Side-chain swaps in a nanobody against acetolactate synthase

The target, acetolactate synthase from Roseobacteraceae (possibly one domain of it): MAGLLAAPLAAAQQILPTSGLEIEHHDIIAQPPVWRVRYIAPHLAQDGVLYADVAGDMELLCTQDALARIVQDGGEPSQIVITLMSAPVVFGEMTPGVTQFFESYSVESDLCIWEAF

The starting nanobody: EVQLVESGGGLVQAGGSLRLSCAASGFTFRLYRMDWYRQAPGKQRVVVASIVGDIMIIYSNSVKGRFTISRDNAKNTVYLQMNSLKPEDTAVYYCAAGKARAFTSGSYDYWGQGTQVTVSS

A model of the two together, with the target as the first chain:
């Protein structure tokens, strides 16, 4: 089924990240045709957390959560950038001490497709 | 052999502009995060701007609104357009290349040798 995922906006997410990290939605920054959906994961800076550990989390978040949120806001994204942040940051500014990982996906057939730059 | 070669530095009056270039060879340029760093006399080398693929651009607070980072993947070149230059922008500017779609203190695979920018009053 082309899943329309009606993600709850409450604190509980039904997404099971492969890393086991707690992840909470933070905001959406619309820069059409690109949307940026940002999440807070406070434990992201713990020892042993590498990009490879969370790359799968970002793909799941894009397909299972972010796309639906953008569509609910009336957006038609061609590209979604998922960001995981250890704490909130002002977009486009360097914030010392905050770990960020991010990944970009193209949107095809209601799926987020990872593409190399 | 990997090379990063900066150019475009020089002497300029305060309020002026310069455009730095960093020509890259020996690696798959489009897959790398490209950063500009600067090192003022007697200071630590600090990041100025970062461009990650075609998806993310980040600036230090001291240059935001005045400097613009960009890249041309067909020419394997990253640029730094520096406008409204101030004497405190005087430094050796370096380009650096690193893997990963992360903005953290990470290791860089490659560094250039730097280009001097001097901004006079």
């Amino acid at each position: 089924m082309a899943g329309l995922l009606a993600a709850p906006l409450a604190a509980a997410q039904q997404i099971l990240p492969t890393s086991g990290l707690e992840i909470e939605h933070h905001d959406i920054i619309a820069q059409p045709p690109v949307w940026r959906v940002r999440y807070i994961a406070p434990h992201l800076a713990q020892d042993g957390v590498l990009y490879a550990d969370v790359a799968g989390d970002m793909e799941l978040l894009c397909t299972q959560d972010a796309l639906a949120r953008i569509v609910q806001d009336g957006g038609e994204p061609s590209q979604i950038v998922i960001t995981l942040m250890s704490a909130p940051v002002v977009f486009g500014e360097m914030t010392p001490g905050v770990t960020q990982f991010f990944e970009s996906y193209s949107v095809e057939s209601d799926l987020c497709i990872w593409e190399a730059f | 052999e990997v090379q990063l070669v900066e150019s475009g530095g020089g002497l300029v009056q305060a309020g002026g502009s310069l455009r730095l270039s960093c020509a890259a060879s020996g690696f798959t340029f489009r897959l790398y995060r490209m950063d500009w760093y600067r090192q003022a006399p007697g200071k630590q080398r600090v990041v100025v701007a970062s461009i990650v693929g075609d998806i993310m651009i980040i600036y230090s607070n001291s240059v935001k609104g005045r400097f613009t980072i960009s890249r041309d993947n067909a020419k394997n070149t990253v640029y730094l357009q520096m406008n409204s230059l101030k004497p405190e922008d005087t430094a050796v500017y370096y380009c650096a290349a690193g893997k990963a779609r992360a903005f953290t203190s990470g290791s860089y695979d490659y560094w250039g040798q730097g280009t001097q920018v001097t901004v006079s009053s």

The site spans target strands carrying R36, V81 and Q100 to S104, loop residues including F91 to M94 and F117, and Y51 on a helix. It offers aromatic and other greasy side chains, acidic groups at E93 and E103, and backbone available for hydrogen bonding.

All structures and binding outcomes here come from computation, and none has been measured. Numbering runs sequentially along each chain, not by an antibody scheme. Below, target residues are marked as such, and all others are the nanobody's. Each design is made from, and compared with, the best so far, called the working design.

Q: What does S105P in CDR3 do?

A: Computed binding goes up. S105 has no lasting contact, whereas proline grazes target V98, and T104 eases away from target T99. So small a contact explains little; proline may instead help by stiffening the loop. S105P enters the working design.

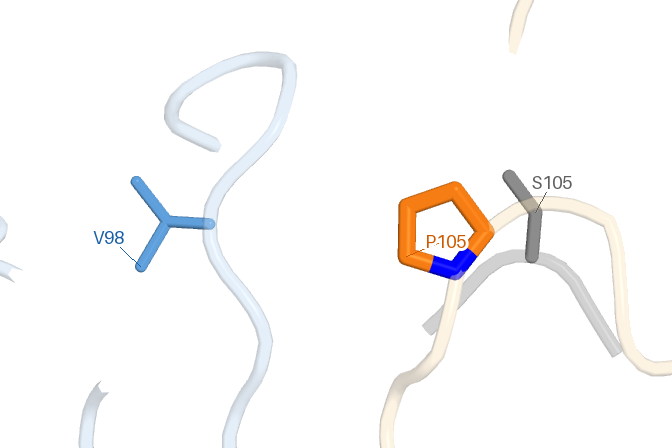
S105P beside target V98, with the old side chain gray, the new one orange and the target blue. Dashes in these pictures mark polar contacts in a single prediction; the text follows the consensus of the predictions, so the two can differ.

Q: How does a design with L31M in CDR1 and R101W in CDR3 fare?

A: It is expected to be a weaker binder and is set aside. L31 only brushes target F117, but R101 pairs its backbone with target F102, rests against target E103 and W114, and forms a salt bridge with that glutamate. Tryptophan cannot supply the charge, a possible cause, though the variant has no reliable placement and the swaps are not separated.

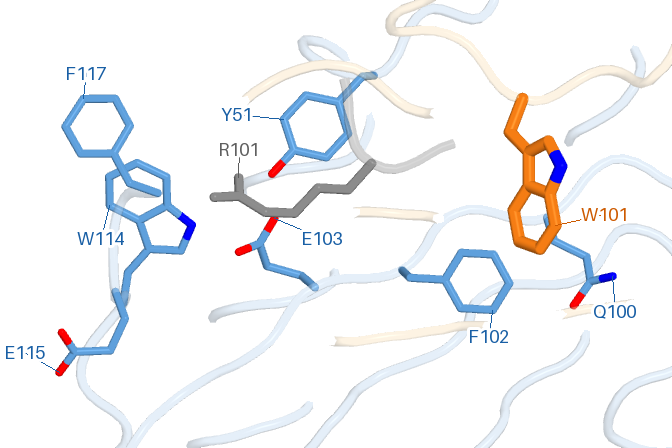
R101W, overlaid on the earlier pose, near target F102, E103 and W114.

Q: What follows from I55V, M56D and I58V, all in CDR2?

A: Computed binding drops sharply, and the working design stands. I55 lies against target F102 and S104, M56 against target F91 and F102, and I58 against target E93, M94 and F102. The new contacts are uncertain, but shortening both isoleucines while putting a charge beside aromatic rings probably undermines this hydrophobic patch.

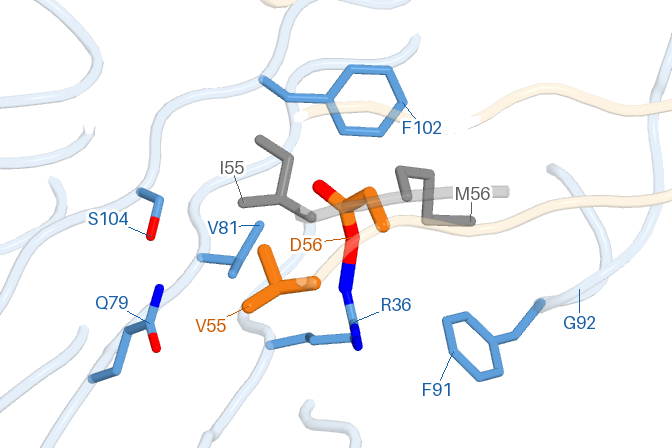
I55V and M56D near target V81, F91, F102 and S104.

Q: What about reversing a CDR3 charge with K99D?

A: The swap is predicted to be harmless, with no gain, and is not taken up. K99 makes no consistent contact and aspartate only skims target Y51, suggesting that charge matters little at this edge.

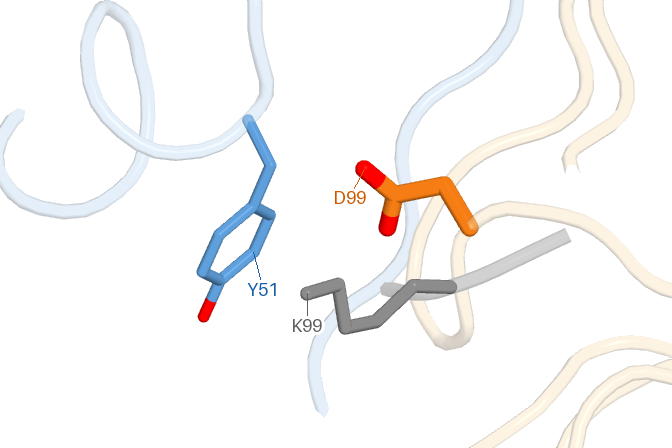
K99D beside target Y51.

Q: How do I55Q and Y59H in CDR2 affect the design?

A: They are predicted to diminish binding greatly, and both are dropped. I55 and Y59 make backbone hydrogen bonds, the first to target R36 and the second to target G92 and M94. New side chains could keep those, so the cost may lie in polar glutamine beside target F102, or in an altered loop shape. No dependable pose is available to settle it.

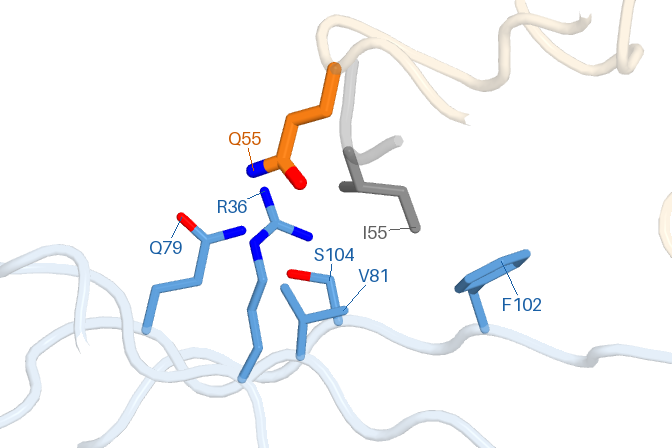
I55Q, overlaid on the earlier pose, near target R36, F102 and S104.

Q: What happens with R30Q in CDR1 and S50N in CDR2?

A: Computed binding falls steeply, so neither stays. R30 just reaches target F117 and S50 just reaches target M94, while the variant's position is unresolved. These faint contacts do not explain such a loss.

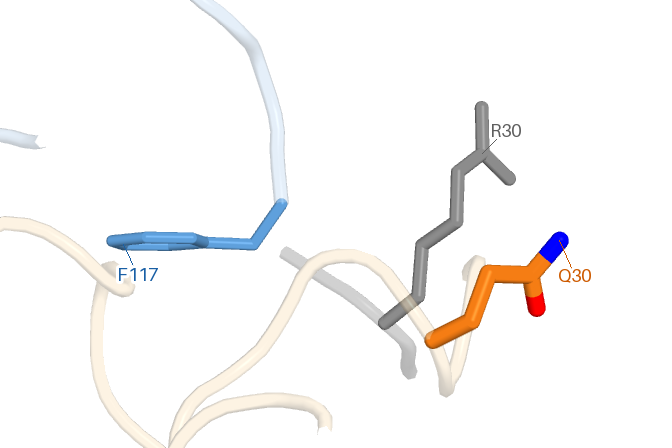
R30Q beside target F117.

Q: Where does a design with I55L and I58W in CDR2 rank?

A: It is expected to be a much weaker binder and is discarded. Both isoleucines touch target F102, and I58 also fits against target E93 and M94. Tryptophan may be too bulky there, or leucine's different branching may fit poorly, but the variant cannot be placed well enough to tell.

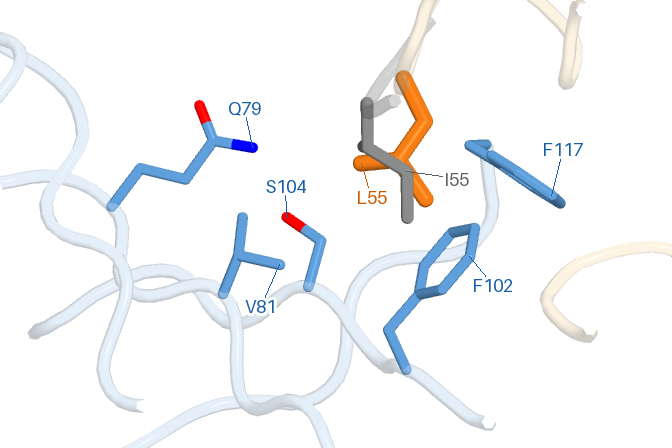
I55L near target V81, F102 and S104.

Q: What is the effect of L31I in CDR1 with I55W in CDR2?

A: Computed binding holds about level, and the working design is unchanged. I31 meets target F117 more fully than leucine does. W55 keeps isoleucine's contacts and adds target V81 and E103, but M56 loses target F91. There seems to be room for a large ring, with gains and losses perhaps cancelling.

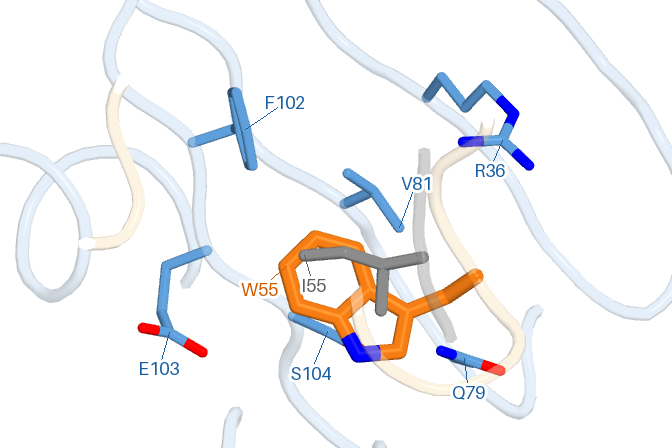
I55W among target R36, V81, F102, E103 and S104.

Q: What does R101L in CDR3 do alone?

A: It is predicted to be very harmful and is rejected. No trustworthy pose emerges, but leucine can neither keep arginine's salt bridge to target E103 nor replace it with a side-chain hydrogen bond. This single swap shows that the position matters in the model, plausibly because the acid needs a polar partner.

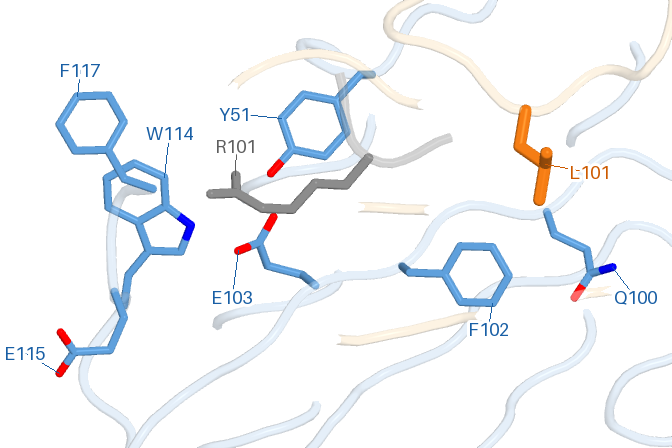
R101L, overlaid on the earlier pose, near target Y51, E103 and W114.

Q: How do S50G and I55T in CDR2 combine with R101T in CDR3?

A: Computed binding goes far down, and none is kept. Glycine removes the side chain near target M94, T55 offers target F102 less hydrophobic surface, and T101 is uncharged and perhaps too short for target E103. With the new arrangement uncertain, any of these could contribute.

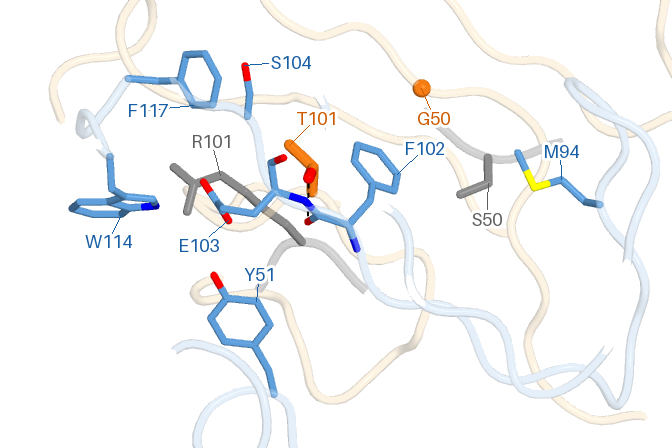
R101T and S50G with target M94, F102 and E103.

Q: What comes of V52I in CDR2 with R101H and A102S in CDR3?

A: The set is predicted to be harmless but no better, so the working design stays. Position 52 still touches target F102, and position 102 target F101. H101 keeps the backbone pairing, exchanges the salt bridge for a hydrogen bond to target E103, and leans on target Y51 and F117 instead of target W114. A polar ring can apparently stand in for arginine.

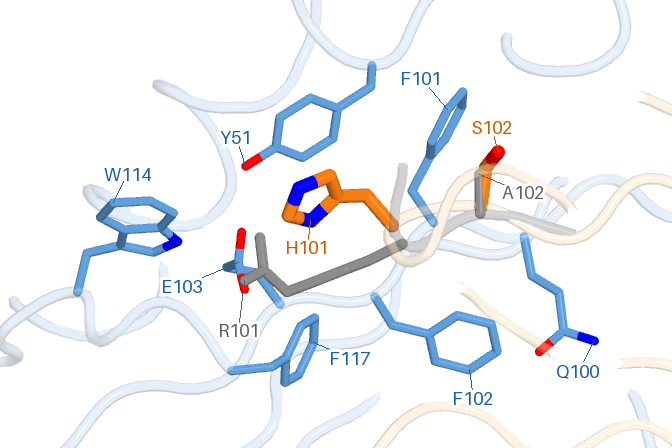
R101H and A102S near target Y51, F101, E103 and F117.

Q: How does the design respond to R30F in CDR1 with F103T and T104Q in CDR3?

A: These swaps are predicted to diminish binding and are left behind. R30 and T104 make only glancing contacts, whereas F103 covers target M94 and pairs its backbone with target Q100. Losing that ring is a reasonable suspect, although the swap is not isolated and the new pose is unclear.

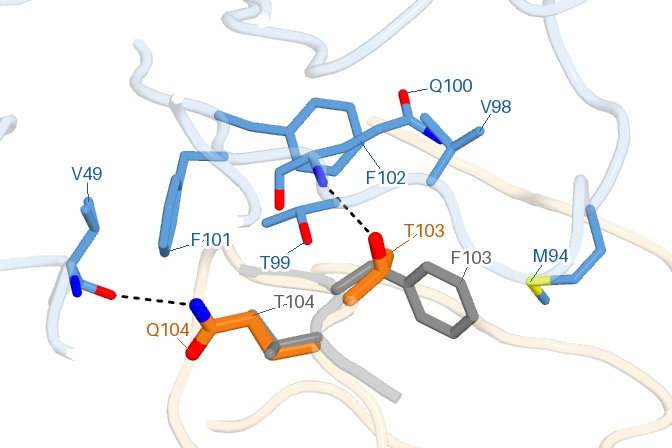
F103T and T104Q near target M94, T99, Q100 and F101.

Q: What results from G53R in CDR2 with R101H and Y108A in CDR3?

A: Computed binding rises sharply, and this becomes the working design. Where G53 has no stable contact, R53 forms a salt bridge with target E103. H101 gives up its predecessor's bridge but hydrogen-bonds to the same acid and rests on target Y51. Position 108 has no regular partner before or after. Elsewhere, I55 reaches target E103, framework S60 meets target M94 and T104 hydrogen-bonds to target T99, while Y59 loses its backbone bond to target M94. Engaging the acid from both loops may explain the gain, but the credit belongs to the whole set.

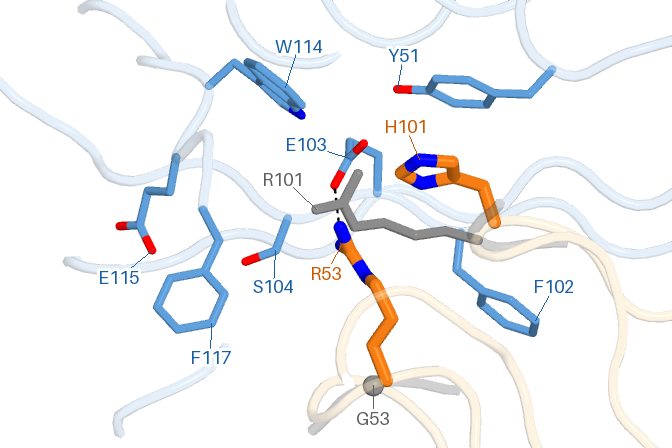
R101H and G53R around target Y51, F102 and E103.

Q: What do K99D and A102T in CDR3 do together?

A: They are predicted to boost binding, and both join the working design. D99 lightly touches target Y51, unlike lysine, and T102 sits against target F101, as alanine does. Threonine's branched side chain may favor an extended backbone here. K99D alone is neutral in an earlier background, which hints at A102T without isolating it.

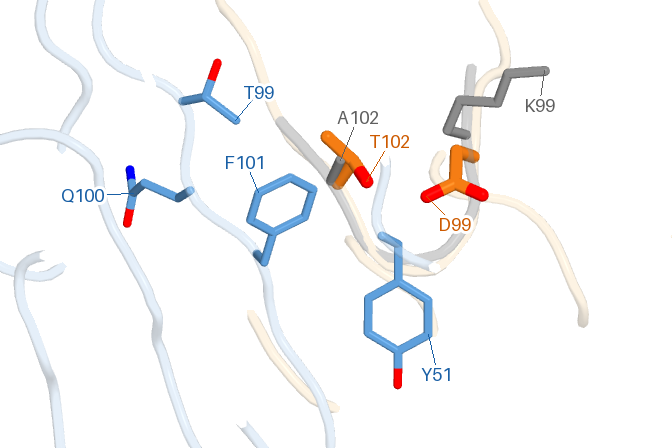
A102T and K99D near target Y51 and F101.

Q: How does a design with R53F and I55E in CDR2 compare?

A: Computed binding goes down, and the pair is dropped. F53 meets target V81 and S104 in place of arginine's salt bridge to target E103 and contact with target F117. E55 keeps the backbone bond to target R36 but leaves the patch around target F102 for target V34. H101 also loses its bond to target E103, and L31 and M56 each lose an aromatic partner. New CDR3 contacts with target F102 apparently cannot compensate.

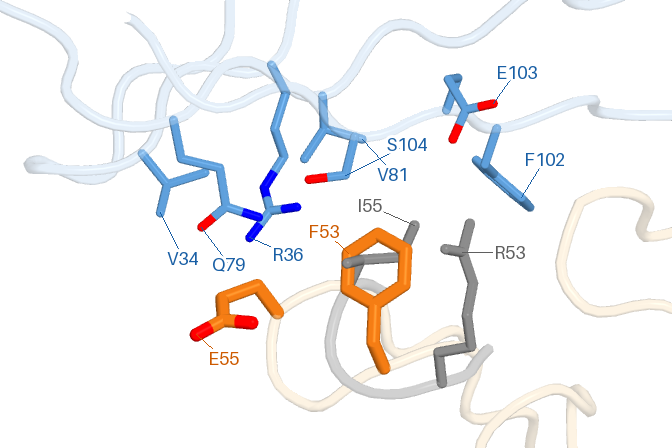
I55E and R53F near target V34, R36, V81 and E103.

Q: What changes with V52L and I57V in CDR2?

A: Computed binding hardly moves, and neither is adopted. Leucine touches target F102 as valine does, and position 57 only grazes target G92 either way. These conservative swaps seem to preserve the same hydrophobic fit.

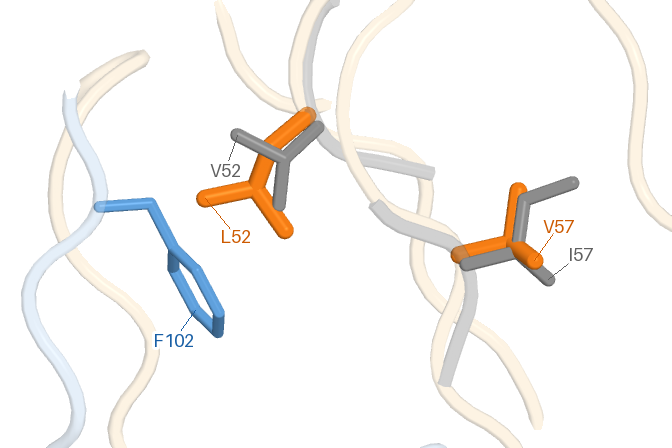
V52L and I57V with target F102.

Q: What about M56N in CDR2 with H101R and T104S in CDR3?

A: This design is expected to be a far weaker binder and is set aside. N56 loses target F91. R101 keeps the backbone pairing and target Y51 but loses target F117 and the bond to target E103, perhaps because R53 now claims that acid. S104 retains the bond to target T99. I55, I58 and S60 shed contacts while Y59 and F103 gain some, so the cost may be spread across the interface.

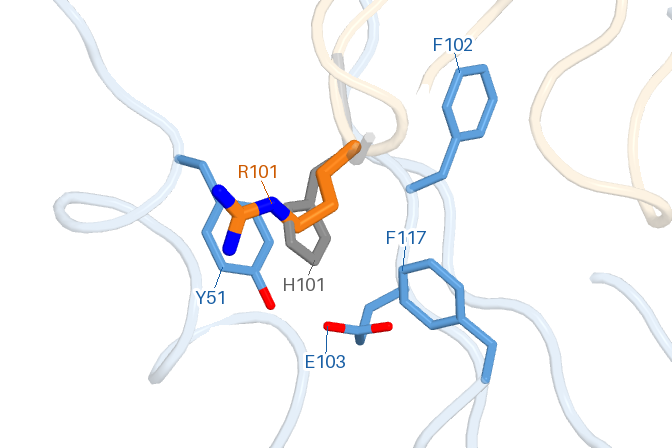
H101R near target Y51, F102, E103 and F117.

Q: How do M56I in CDR2 and H101Y in CDR3 fare?

A: The pair is predicted to be harmful and is not kept. I56 retains methionine's partners, target F91 and F102. Y101 keeps the ring contacts and backbone pairing, but lies against target E103 without hydrogen-bonding to it. That missing bond may matter, as may I55 slipping off target F102 and E103.

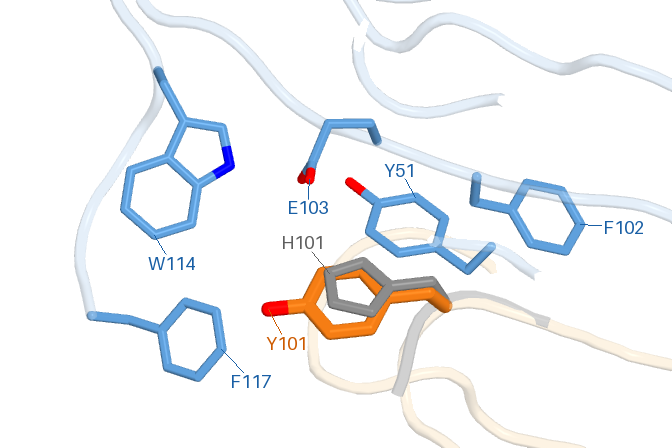
H101Y among target Y51, F102, E103 and F117.

Q: What does P105Y in CDR3 do?

A: Computed binding declines, so proline stays. P105 merely skims target M94, T95, P96 and V98, while tyrosine presses against target M94 and P96, and Y59 regains its backbone bond to target M94. Added contacts do not explain a loss. Since proline outranks both serine and tyrosine, its restraint on the backbone may be what counts.

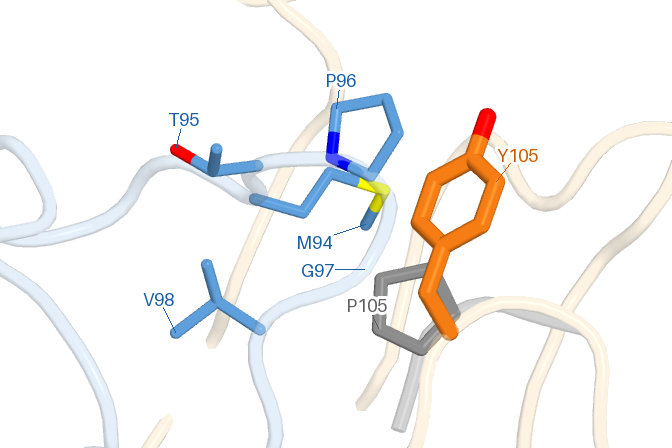
P105Y beside target M94, P96 and V98.

The best design overall carries G53R, K99D, R101H, A102T, S105P and Y108A. It is expected to be a much stronger binder than the start, and its interface is modelled with confidence.

Its sequence: EVQLVESGGGLVQAGGSLRLSCAASGFTFRLYRMDWYRQAPGKQRVVVASIVRDIMIIYSNSVKGRFTISRDNAKNTVYLQMNSLKPEDTAVYYCAAGDAHTFTPGSADYWGQGTQVTVSS

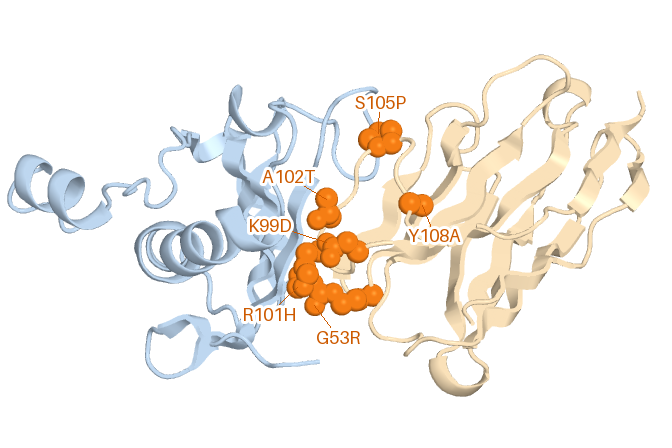
The final complex, with the target pale blue, the nanobody pale orange and side chains that differ from the start as orange spheres.

Against this target, the predictions favor polar partners for target E103, best supplied by arginine at 53 together with histidine at 101, whose ring also meets target Y51 and F117. They favor hydrophobic side chains at 52, 55, 56 and 58 around target F102, with room for isoleucine or leucine at 52 and, alongside L31I, tryptophan at 55. In the best design, V47, I58, S60 and F103 surround target M94, and framework K64 forms a salt bridge with target E93. Backbone bonds from 101 and 103 hold CDR3 along the target strand, with threonines at 102 and 104 and proline at 105 completing the preferred loop.

The clearest things to avoid, on the predictions for single swaps, are leucine at 101 and serine or tyrosine in place of P105. Combined swaps argue less directly against polar residues at 55 or 56, tryptophan at 58, threonine or larger rings at 101, R30Q with S50N, and giving up R53 or F103.